# Reshaping a nanobody's interface with an ABM domain protein

Our target is an ABM domain-containing protein from Pseudomonas.

Target sequence: MLVSAINTVEIHANQGRSNEVGTRLPRMLDVLNSTTPCVAYTFTASKHDNASWIVSGYWQSETQMQAHFSHPELTGFMELLWSGAISHIQFNSFVVDANEVT

Starting nanobody, numbered sequentially rather than by an antibody scheme: QVQLVESGGGLVQPGGSLRLSCAASGFTFSDYWMNWVRQPPGKGLEWVSDIFPNGTISTYADSVEGRFTIIRDNDKKMVYLQMTSLKTEDTAVYYCARGPNFASSRSSLYRPDYEGQGTQVTVSS

The two are predicted to dock like this:
């Protein structure tokens, strides 16, 4: 499948909360993978500090990516934030021209 | 500069109702999620509710679901919290807080931030 857009969410667990975050993320991503038209929603944990994750969504179109920003499962990031499990959210999005990636 | 001004708190009996208001300025209000959070006496912040930028979806903490309703008016840049069936456990200072704009095309950092002084809700028999 051709990826044309990517969104990223970087999060950092507060002290003592990394296991909680690492348990919640796979459940959230299972929902996103099964309920959105993403190519994939994945995460990578930092080996060095064991408290940072980069969560990535891969999309066939920018339109699909933008539409999912209204998905209710994204509330899970807000719950982690306001409960004090994570300290902040760094997020970004990219559009990839597939013809220029050859 | 982001400004959020809460009002509408007060003293009510258990089972009573209140409507909190939040006036927002200093940012493009309709681009952002908005939240209510609360701080019970001697405790940390507790998330209460959020509402999507276009107002079509709202979510609630389990402890308030079915009793509280979050509403936004993007034209007036207002957020409201309609509270009913209030319990003594709802006693807290309530803050509205700007959420993120996940759809931003620029790299963005979001930290929890409650800019206002909050409004006190006291539920007491």
């Amino acid at each position: 499948m051709l990826v044309s857009a990517i969104n990223t969410v970087e999060i950092h667990a507060n002290q003592g909360r990394s296991n909680e975050v690492g348990t919640r993320l796979p459940r959230m991503l299972d929902v996103l993978n099964s309920t959105t038209p993403c190519v994939a929603y994945t995460f990578t944990a930092s080996k060095h500090d064991n408290a940072s994750w980069i969560v990535s969504g891969y999309w066939q179109s920018e339109t699909q990516m933008q539409a999912h920003f209204s998905h209710p499962e994204l509330t899970g990031f807000m719950e982690l934030l306001w409960s004090g499990a994570i300290s902040h959210i760094q997020f970004n999005s990219f559009v990839v021209d597939a013809n220029e990636v050859t | 500069q982001v400004q959020l001004v809460e009002s509408g708190g007060g003293l009510v009996q258990p089972g009573g109702s209140l409507r909190l208001s939040c006036a927002a300025s200093g940012f493009t209000f309709s681009d952002y999620w908005m939240n209510w959070v609360r701080q019970p006496p001697g405790k940390g912040l507790e998330w209460v509710s959020d509402i999507f930028p276009n107002g079509t979806i709202s979510t609630y903490a389990d402890s308030v679901e079915g009793r509280f309703t979050i509403i936004r008016d993007n034209d007036k840049k207002m957020v409201y919290l309609q509270m009913t069936s209030l319990k003594t456990e709802d006693t807290a200072v309530y803050y509205c807080a700007r959420g993120p704009n996940f759809a931003s095309s620029r790299s963005s950092l979001y930290r929890p931030d409650y800019e206002g002084q909050g409004t006190q809700v006291t539920v007491s028999s």

Every structure and change in binding we discuss is a computational prediction, not a laboratory measurement.

## Variant 1

We begin with the nanobody mutations p.Asn35Trp and p.Arg106Asn. Asn35 grazes the target's Met78 and Trp82, and Arg106 its Phe91 and Asn92.

The predicted effect is roughly neutral, so the starting design remains the current lead. Trp35 rests against target Met78, Leu81 and Trp82, but nanobody Val37 and Ala97 lose that tryptophan, suggesting that the new ring merely replaces existing packing. Asn106 stays peripheral.

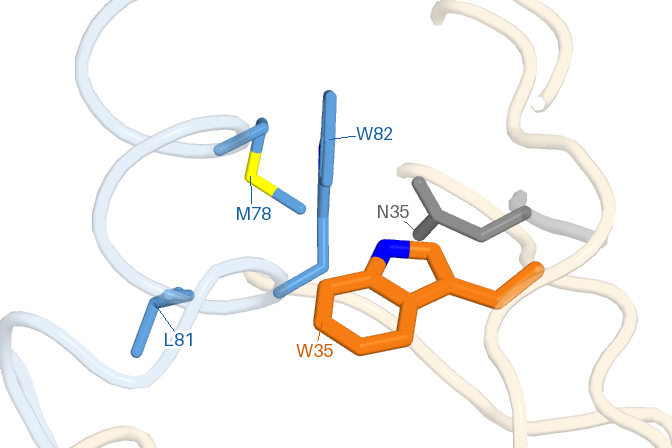
Here is p.Asn35Trp, with the old side chain gray, the new one orange, and target Met78, Leu81 and Trp82 blue. Each close-up shows one of several predicted models, with close polar atoms joined by dashes; some don't hold up in repeat predictions, and the text doesn't count them.

## Variant 2

Next come p.Trp33Tyr and p.Gly99Phe. Trp33 covers the target's helical Leu74, Thr75 and Met78, while Gly99 hardly reaches that methionine.

This variant is predicted to bind more tightly and becomes the current lead. Tyr33 keeps only target Thr75, and Phe99 takes over Met78. A ring where there was no side chain plausibly buries more nonpolar surface, though we cannot separate the two mutations.

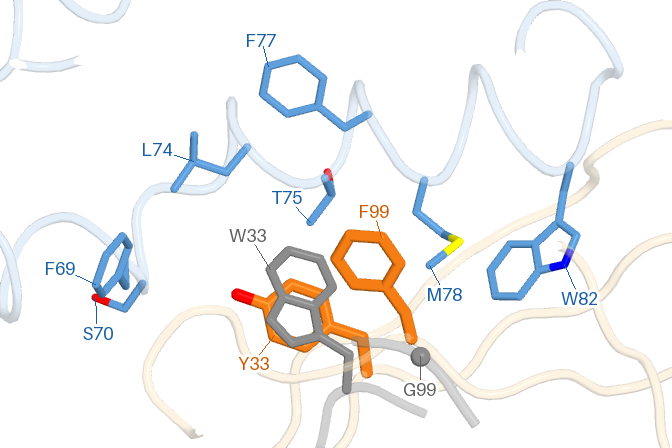
We see p.Trp33Tyr and p.Gly99Phe with target Leu74, Thr75 and Met78.

## Variant 3

Now consider p.Phe52Met with p.Phe99His. Phe52 lies against target Ser70, Pro72 and Thr75, and Phe99 against Met78.

The pair ranks lower than the current lead. Met52 only brushes target Ser70, while His99 still meets Met78. Thinner packing at 52 could be responsible, as could a polar ring facing a greasy methionine.

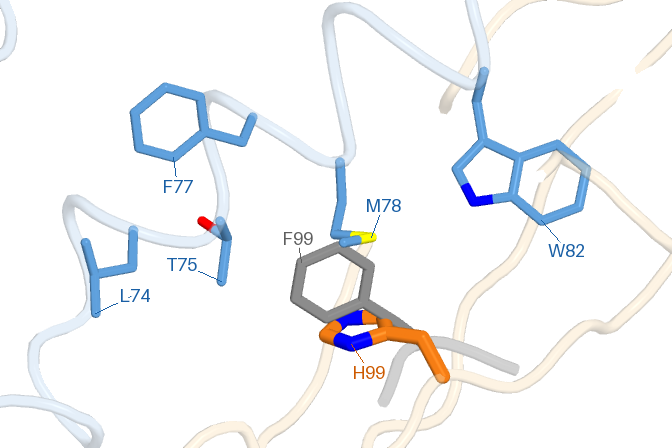
This is p.Phe99His beside target Phe77, Met78 and Trp82.

## Variant 4

What about p.Ile57Trp and p.Phe99Ile? Ile57 just reaches target Pro72, and Phe99 sits on target Met78.

The predicted effect is strongly negative. The nanobody cannot be placed reliably, so we have no new contacts to read. Branched isoleucine may be a poor substitute for a flat ring, or tryptophan may crowd the interface edge.

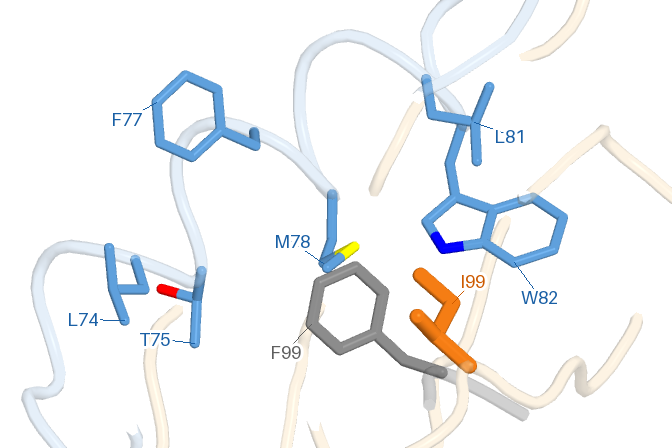
Target Met78, Leu81 and Trp82 are drawn around p.Phe99Ile.

## Variant 5

Here p.Phe99Gly removes the ring touching target Met78, and p.Pro100Ser replaces a proline with no consistent target partner.

Binding is predicted to be much weaker, and the binding geometry is uncertain. Both mutations free the backbone, so the nanobody's long third binding loop may lose its shape along with its packing.

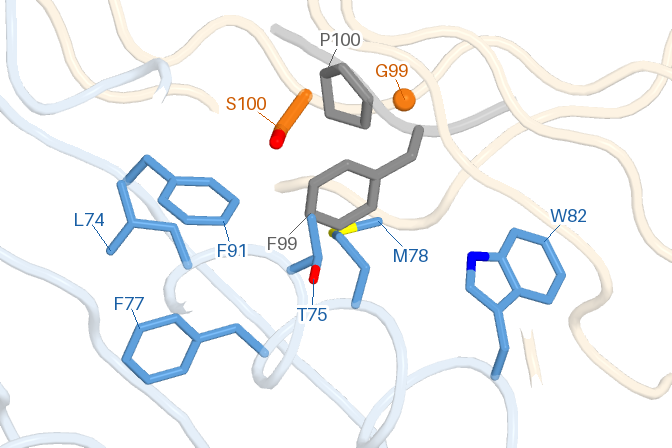
We see p.Phe99Gly and p.Pro100Ser with target Met78, Trp82 and Phe91.

## Variant 6

This time p.Phe99Gly comes with p.Ile57Val. Again, Phe99 contacts target Met78, and Ile57 skims target Pro72.

The variant ranks far lower, with no dependable arrangement of the complex. The valine change is conservative, so suspicion falls on glycine. Remember that the starting design has Gly99 alongside Trp33: perhaps Phe99 matters most once that tryptophan no longer covers target Met78.

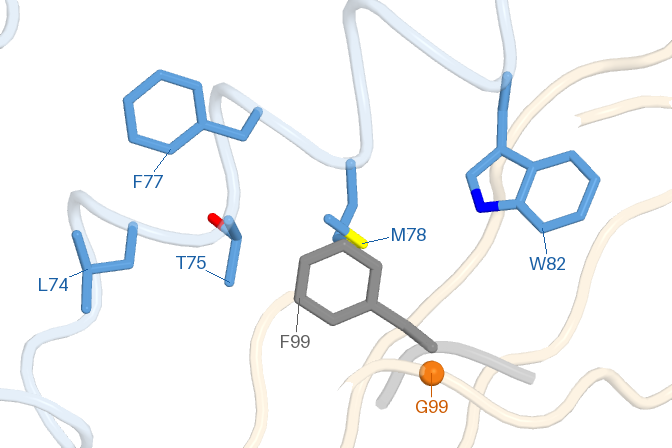
Here p.Phe99Gly appears beside target Thr75, Met78 and Trp82.

## Variant 7

We turn to p.Phe52Met and p.Asn54Asp. Phe52 spans target Ser70, Pro72 and Thr75; Asn54 has no regular contact.

Together they are predicted to destabilize the complex. Of those target residues, Met52 retains only Ser70. Reduced coverage may contribute, but the contacts say nothing about the new charge on Asp54, which also lacks a partner.

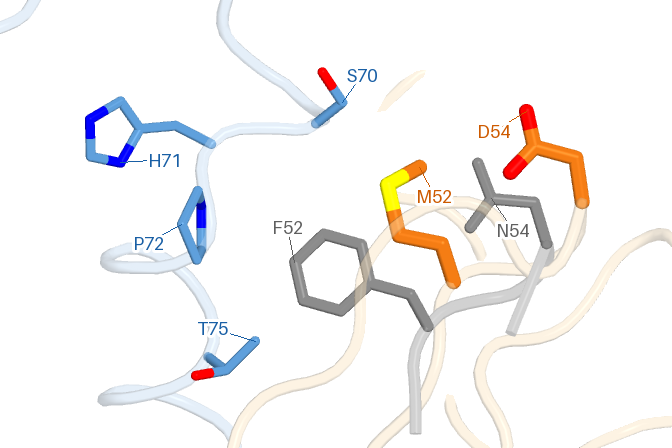
Target Ser70, His71, Pro72 and Thr75 accompany p.Phe52Met and p.Asn54Asp.

## Variant 8

Take p.Arg98Val and p.Ser107His. Arg98 lightly touches target Trp82, while Ser107 hydrogen-bonds to Gln90 and Asn92 on a target strand.

This pair is predicted to bind far more weakly, and no trustworthy placement emerges. Histidine may not fit where the small serine bonds, or losing arginine may disturb the base of the loop.

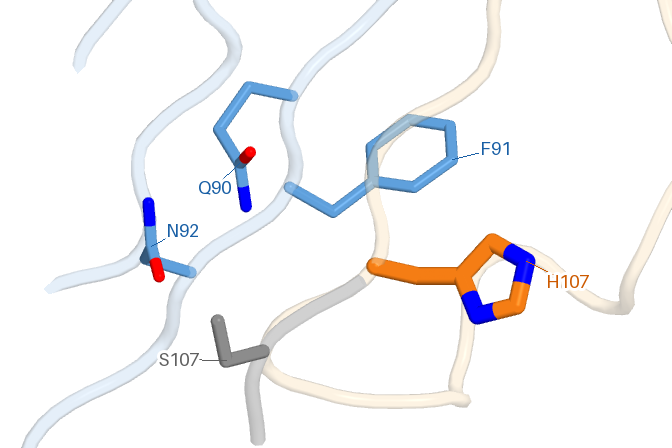
With the variant laid onto the earlier design's pose, p.Ser107His appears beside target Gln90, Phe91 and Asn92.

## Variant 9

Next are p.Tyr33Phe and p.Pro112Leu. Tyr33 leans on target Thr75, and Pro112 on target Leu81 and Trp82.

The variant ranks much lower. Phe33 now meets target Met78, and Leu112 keeps the proline's partners, so the contacts hardly explain such a drop. The missing hydroxyl or the loss of proline's rigidity might matter.

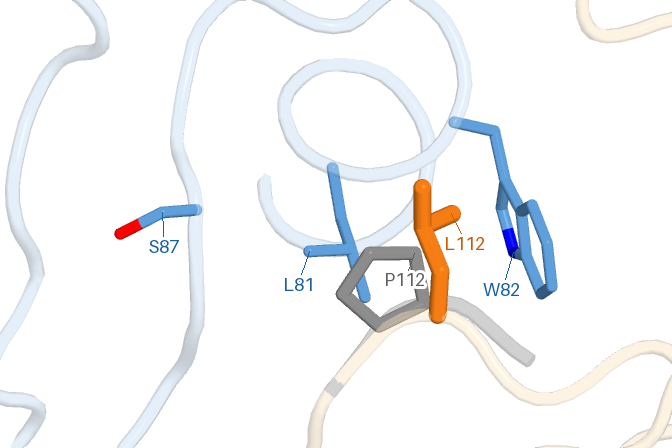
This is p.Pro112Leu with target Leu81, Trp82 and Ser87.

## Variant 10

With p.Tyr33Asn and p.Phe52Leu, we replace two rings that touch target Thr75; Phe52 also reaches target Ser70 and Pro72.

The predicted effect is negative. Asn33 only grazes target Met78, and Leu52 holds just Ser70. Nanobody Thr59 picks up target Pro72 and Thr75, apparently without making up for the two smaller side chains.

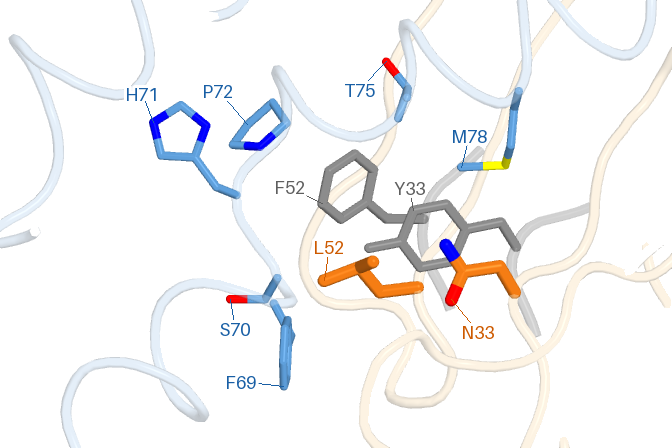
We see p.Phe52Leu and p.Tyr33Asn with target Ser70, Pro72, Thr75 and Met78.

## Variant 11

Now we have p.Arg106Lys and p.Ser107Met. Arg106 makes a backbone-to-backbone hydrogen bond with target Ser93, and Ser107 bonds to target Gln90 and Asn92.

These mutations are predicted to destabilize the complex greatly. Lys106 makes only glancing contact, and Met107 takes over nanobody Ser108's backbone bond with target Phe91. Methionine cannot replace serine's hydroxyl, and the loop seems to slip along the strand.

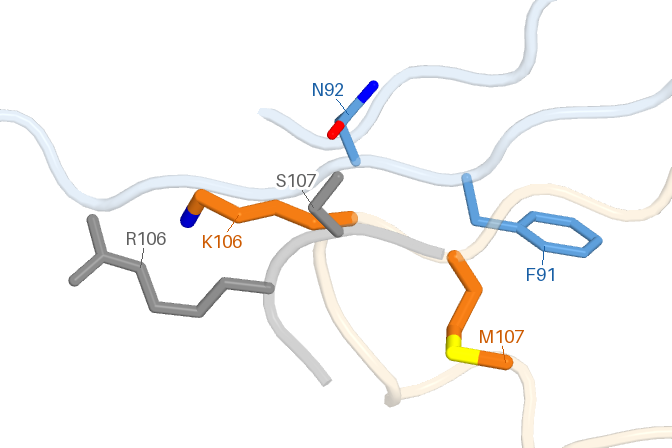
Target Phe91 and Asn92 accompany p.Arg106Lys and p.Ser107Met, with the old binder laid onto the new pose.

## Variant 12

Consider p.Phe52Leu with p.Arg106Tyr. Phe52 covers target Ser70, Pro72 and Thr75, while Arg106 pairs with the backbone of target Ser93.

The predicted effect is positive, making this the current lead. Leu52 again keeps only target Ser70, but Tyr106 lies across target Gln90 and Asn92 and hydrogen-bonds to the glutamine. Nanobody Thr59 also gains a bond to target Thr75. Tyrosine's ring and hydroxyl suit these amide side chains and may outweigh any cost at 52.

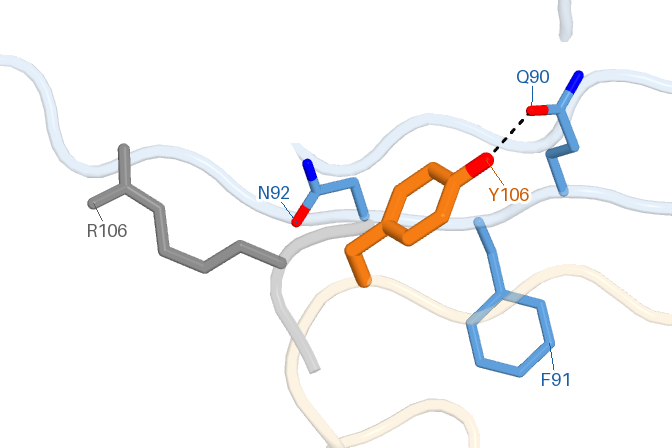
Here p.Arg106Tyr appears with target Gln90, Phe91 and Asn92, the old binder laid onto the new pose.

## Variant 13

We move to p.Ala103Thr and p.Arg111Gly. Ala103 touches target Phe69; Arg111 rests on target Leu81 and Gly84 and pairs with the backbone of Ser87.

This variant ranks lower. Thr103 keeps alanine's contact, while Gly111 keeps only the backbone bond. Losing the packing of arginine's long nonpolar stem is a plausible cost.

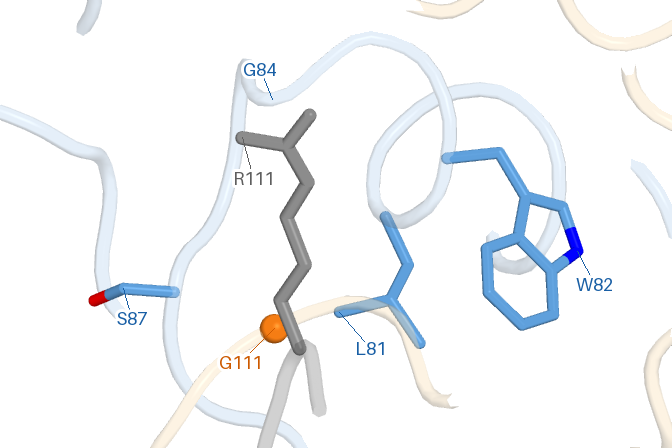
Target Leu81, Trp82, Gly84 and Ser87 are drawn around p.Arg111Gly.

## Variant 14

What happens with p.Ser104Tyr and p.Ser108Tyr? Ser104 skims target Phe91, and Ser108 hydrogen-bonds to target His88.

The nanobody is predicted to bind much more weakly. Tyr104 makes little contact, and Tyr108 moves to target Gln90 and Phe91, while nanobody Tyr106 loses its Gln90 bond and Asn92 packing. Accommodating both rings may shift the loop unfavorably.

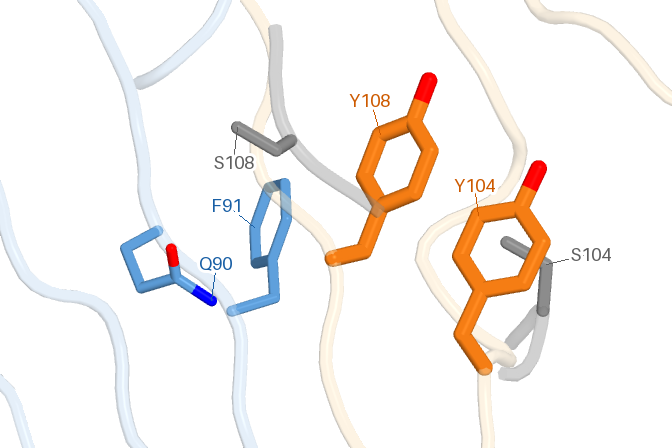
With the old binder laid onto the new pose, we see p.Ser108Tyr and p.Ser104Tyr beside target Gln90 and Phe91.

## Variant 15

Here p.Ile57Val shortens a side chain resting on target Pro72, and p.Ser108Asn replaces the serine bonded to target His88.

The predicted effect is negative. Val57 keeps its partner, but Asn108 uses its backbone to bond with target Gln90 and Phe91. Nanobody Tyr106 loses the same contacts as in variant 14, and new hydrogen bonds nearby apparently do not compensate.

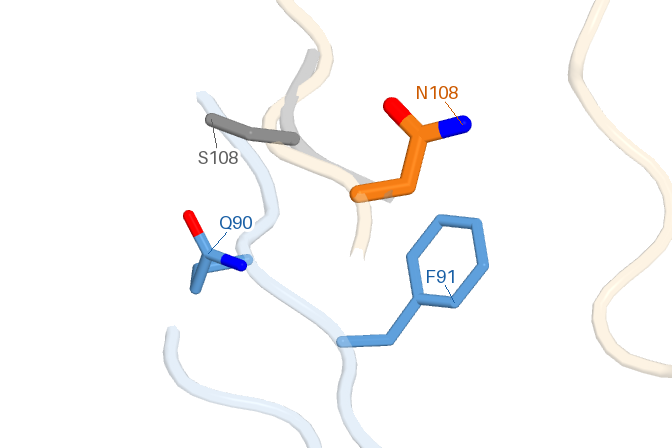
This is p.Ser108Asn with target Gln90 and Phe91, the old binder laid onto the new pose.

## Variant 16

Next, p.Thr59Ser and p.Ser108Thr remove one methyl group and add another. Thr59 hydrogen-bonds to target Thr75, and Ser108 to target His88.

The exchange is predicted to destabilize the complex. Ser59 only brushes target Pro72 and Thr75, Thr108 shifts to target Phe91, and nanobody Tyr106 again loses its hydrogen bond. Keeping a hydroxyl seems insufficient when its position changes.

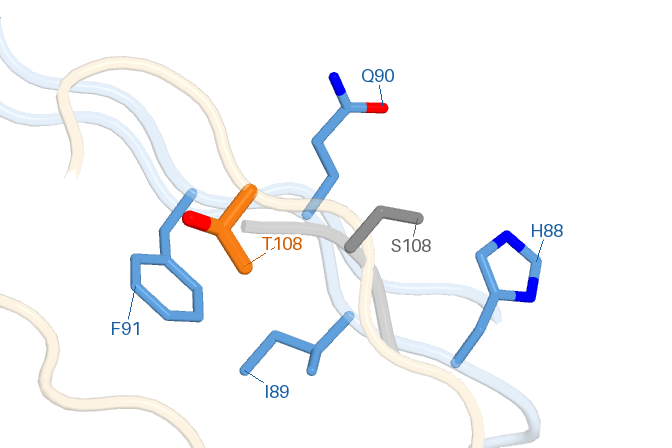
Target His88, Ile89, Gln90 and Phe91 accompany p.Ser108Thr.

## Variant 17

Now take p.Tyr33His and p.Ser108Phe. In the current lead, Tyr33 touches target Met78 and bonds to the backbone of target Phe69; Ser108 bonds to target His88.

This pair is predicted to stabilize the complex and becomes the current lead. His33 retains target Met78, while Phe108 settles against target Leu81 and Trp82 and pairs with the backbone of Ile89. Unlike the other replacements at 108, it reaches this nonpolar helical patch. That may explain the gain, although His33 could share the credit.

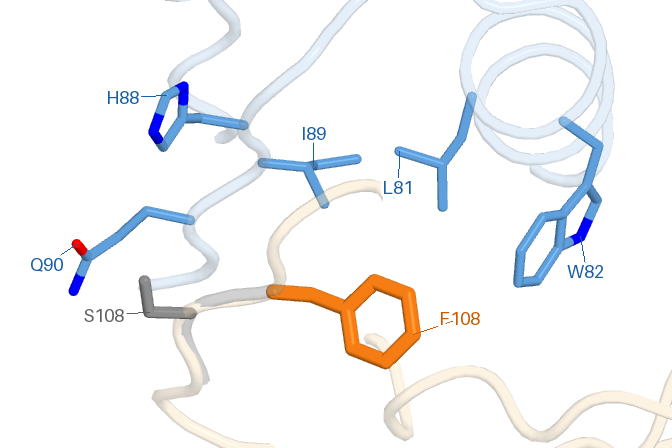
We see p.Ser108Phe with target Leu81, Trp82, His88 and Ile89.

## What this target wants from a binder

Variant 17 is our best design and ranks far higher than the start. Relative to that start, it carries p.Trp33His, p.Phe52Leu, p.Gly99Phe, p.Arg106Tyr and p.Ser108Phe.

Final sequence: QVQLVESGGGLVQPGGSLRLSCAASGFTFSDYHMNWVRQPPGKGLEWVSDILPNGTISTYADSVEGRFTIIRDNDKKMVYLQMTSLKTEDTAVYYCARFPNFASSYSFLYRPDYEGQGTQVTVSS

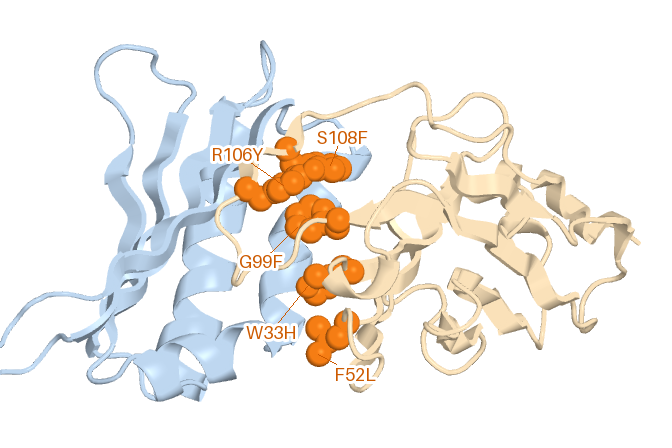
The whole final complex shows the target pale blue, the binder pale orange, and side chains that differ from the start as orange spheres.

So what do the predictions favor? Every variant changes two residues, so our preferences at single positions are inferences.

First, they favor aromatic cover for the target's nonpolar Met78, Leu81, Trp82 and Phe91. Nanobody Phe99, Phe102, Phe108 and Tyr110 supply much of it, with Val37, Trp47, Ala97 and Tyr114 also surrounding the target's tryptophan.

Second, they favor a loop that pairs with the target's strand, where nanobody Tyr106, Phe108 and Tyr110 make backbone hydrogen bonds to Phe91, Ile89 and Ser87, respectively. Tyrosine is the favored choice at 106, although its bond to target Gln90 does not persist in the final model. Over the target's helices, a ring able to hydrogen-bond seems to suit nanobody position 33, and leucine is acceptable at 52.

Finally, the predictions discourage glycine, isoleucine or histidine in place of nanobody Phe99, methionine at 52, bulky replacements for Ser107, and tyrosine, asparagine or threonine at 108. Variants that remove the loop's prolines or introduce glycine also rank lower, which suggests adding nonpolar contact while preserving the loop's shape.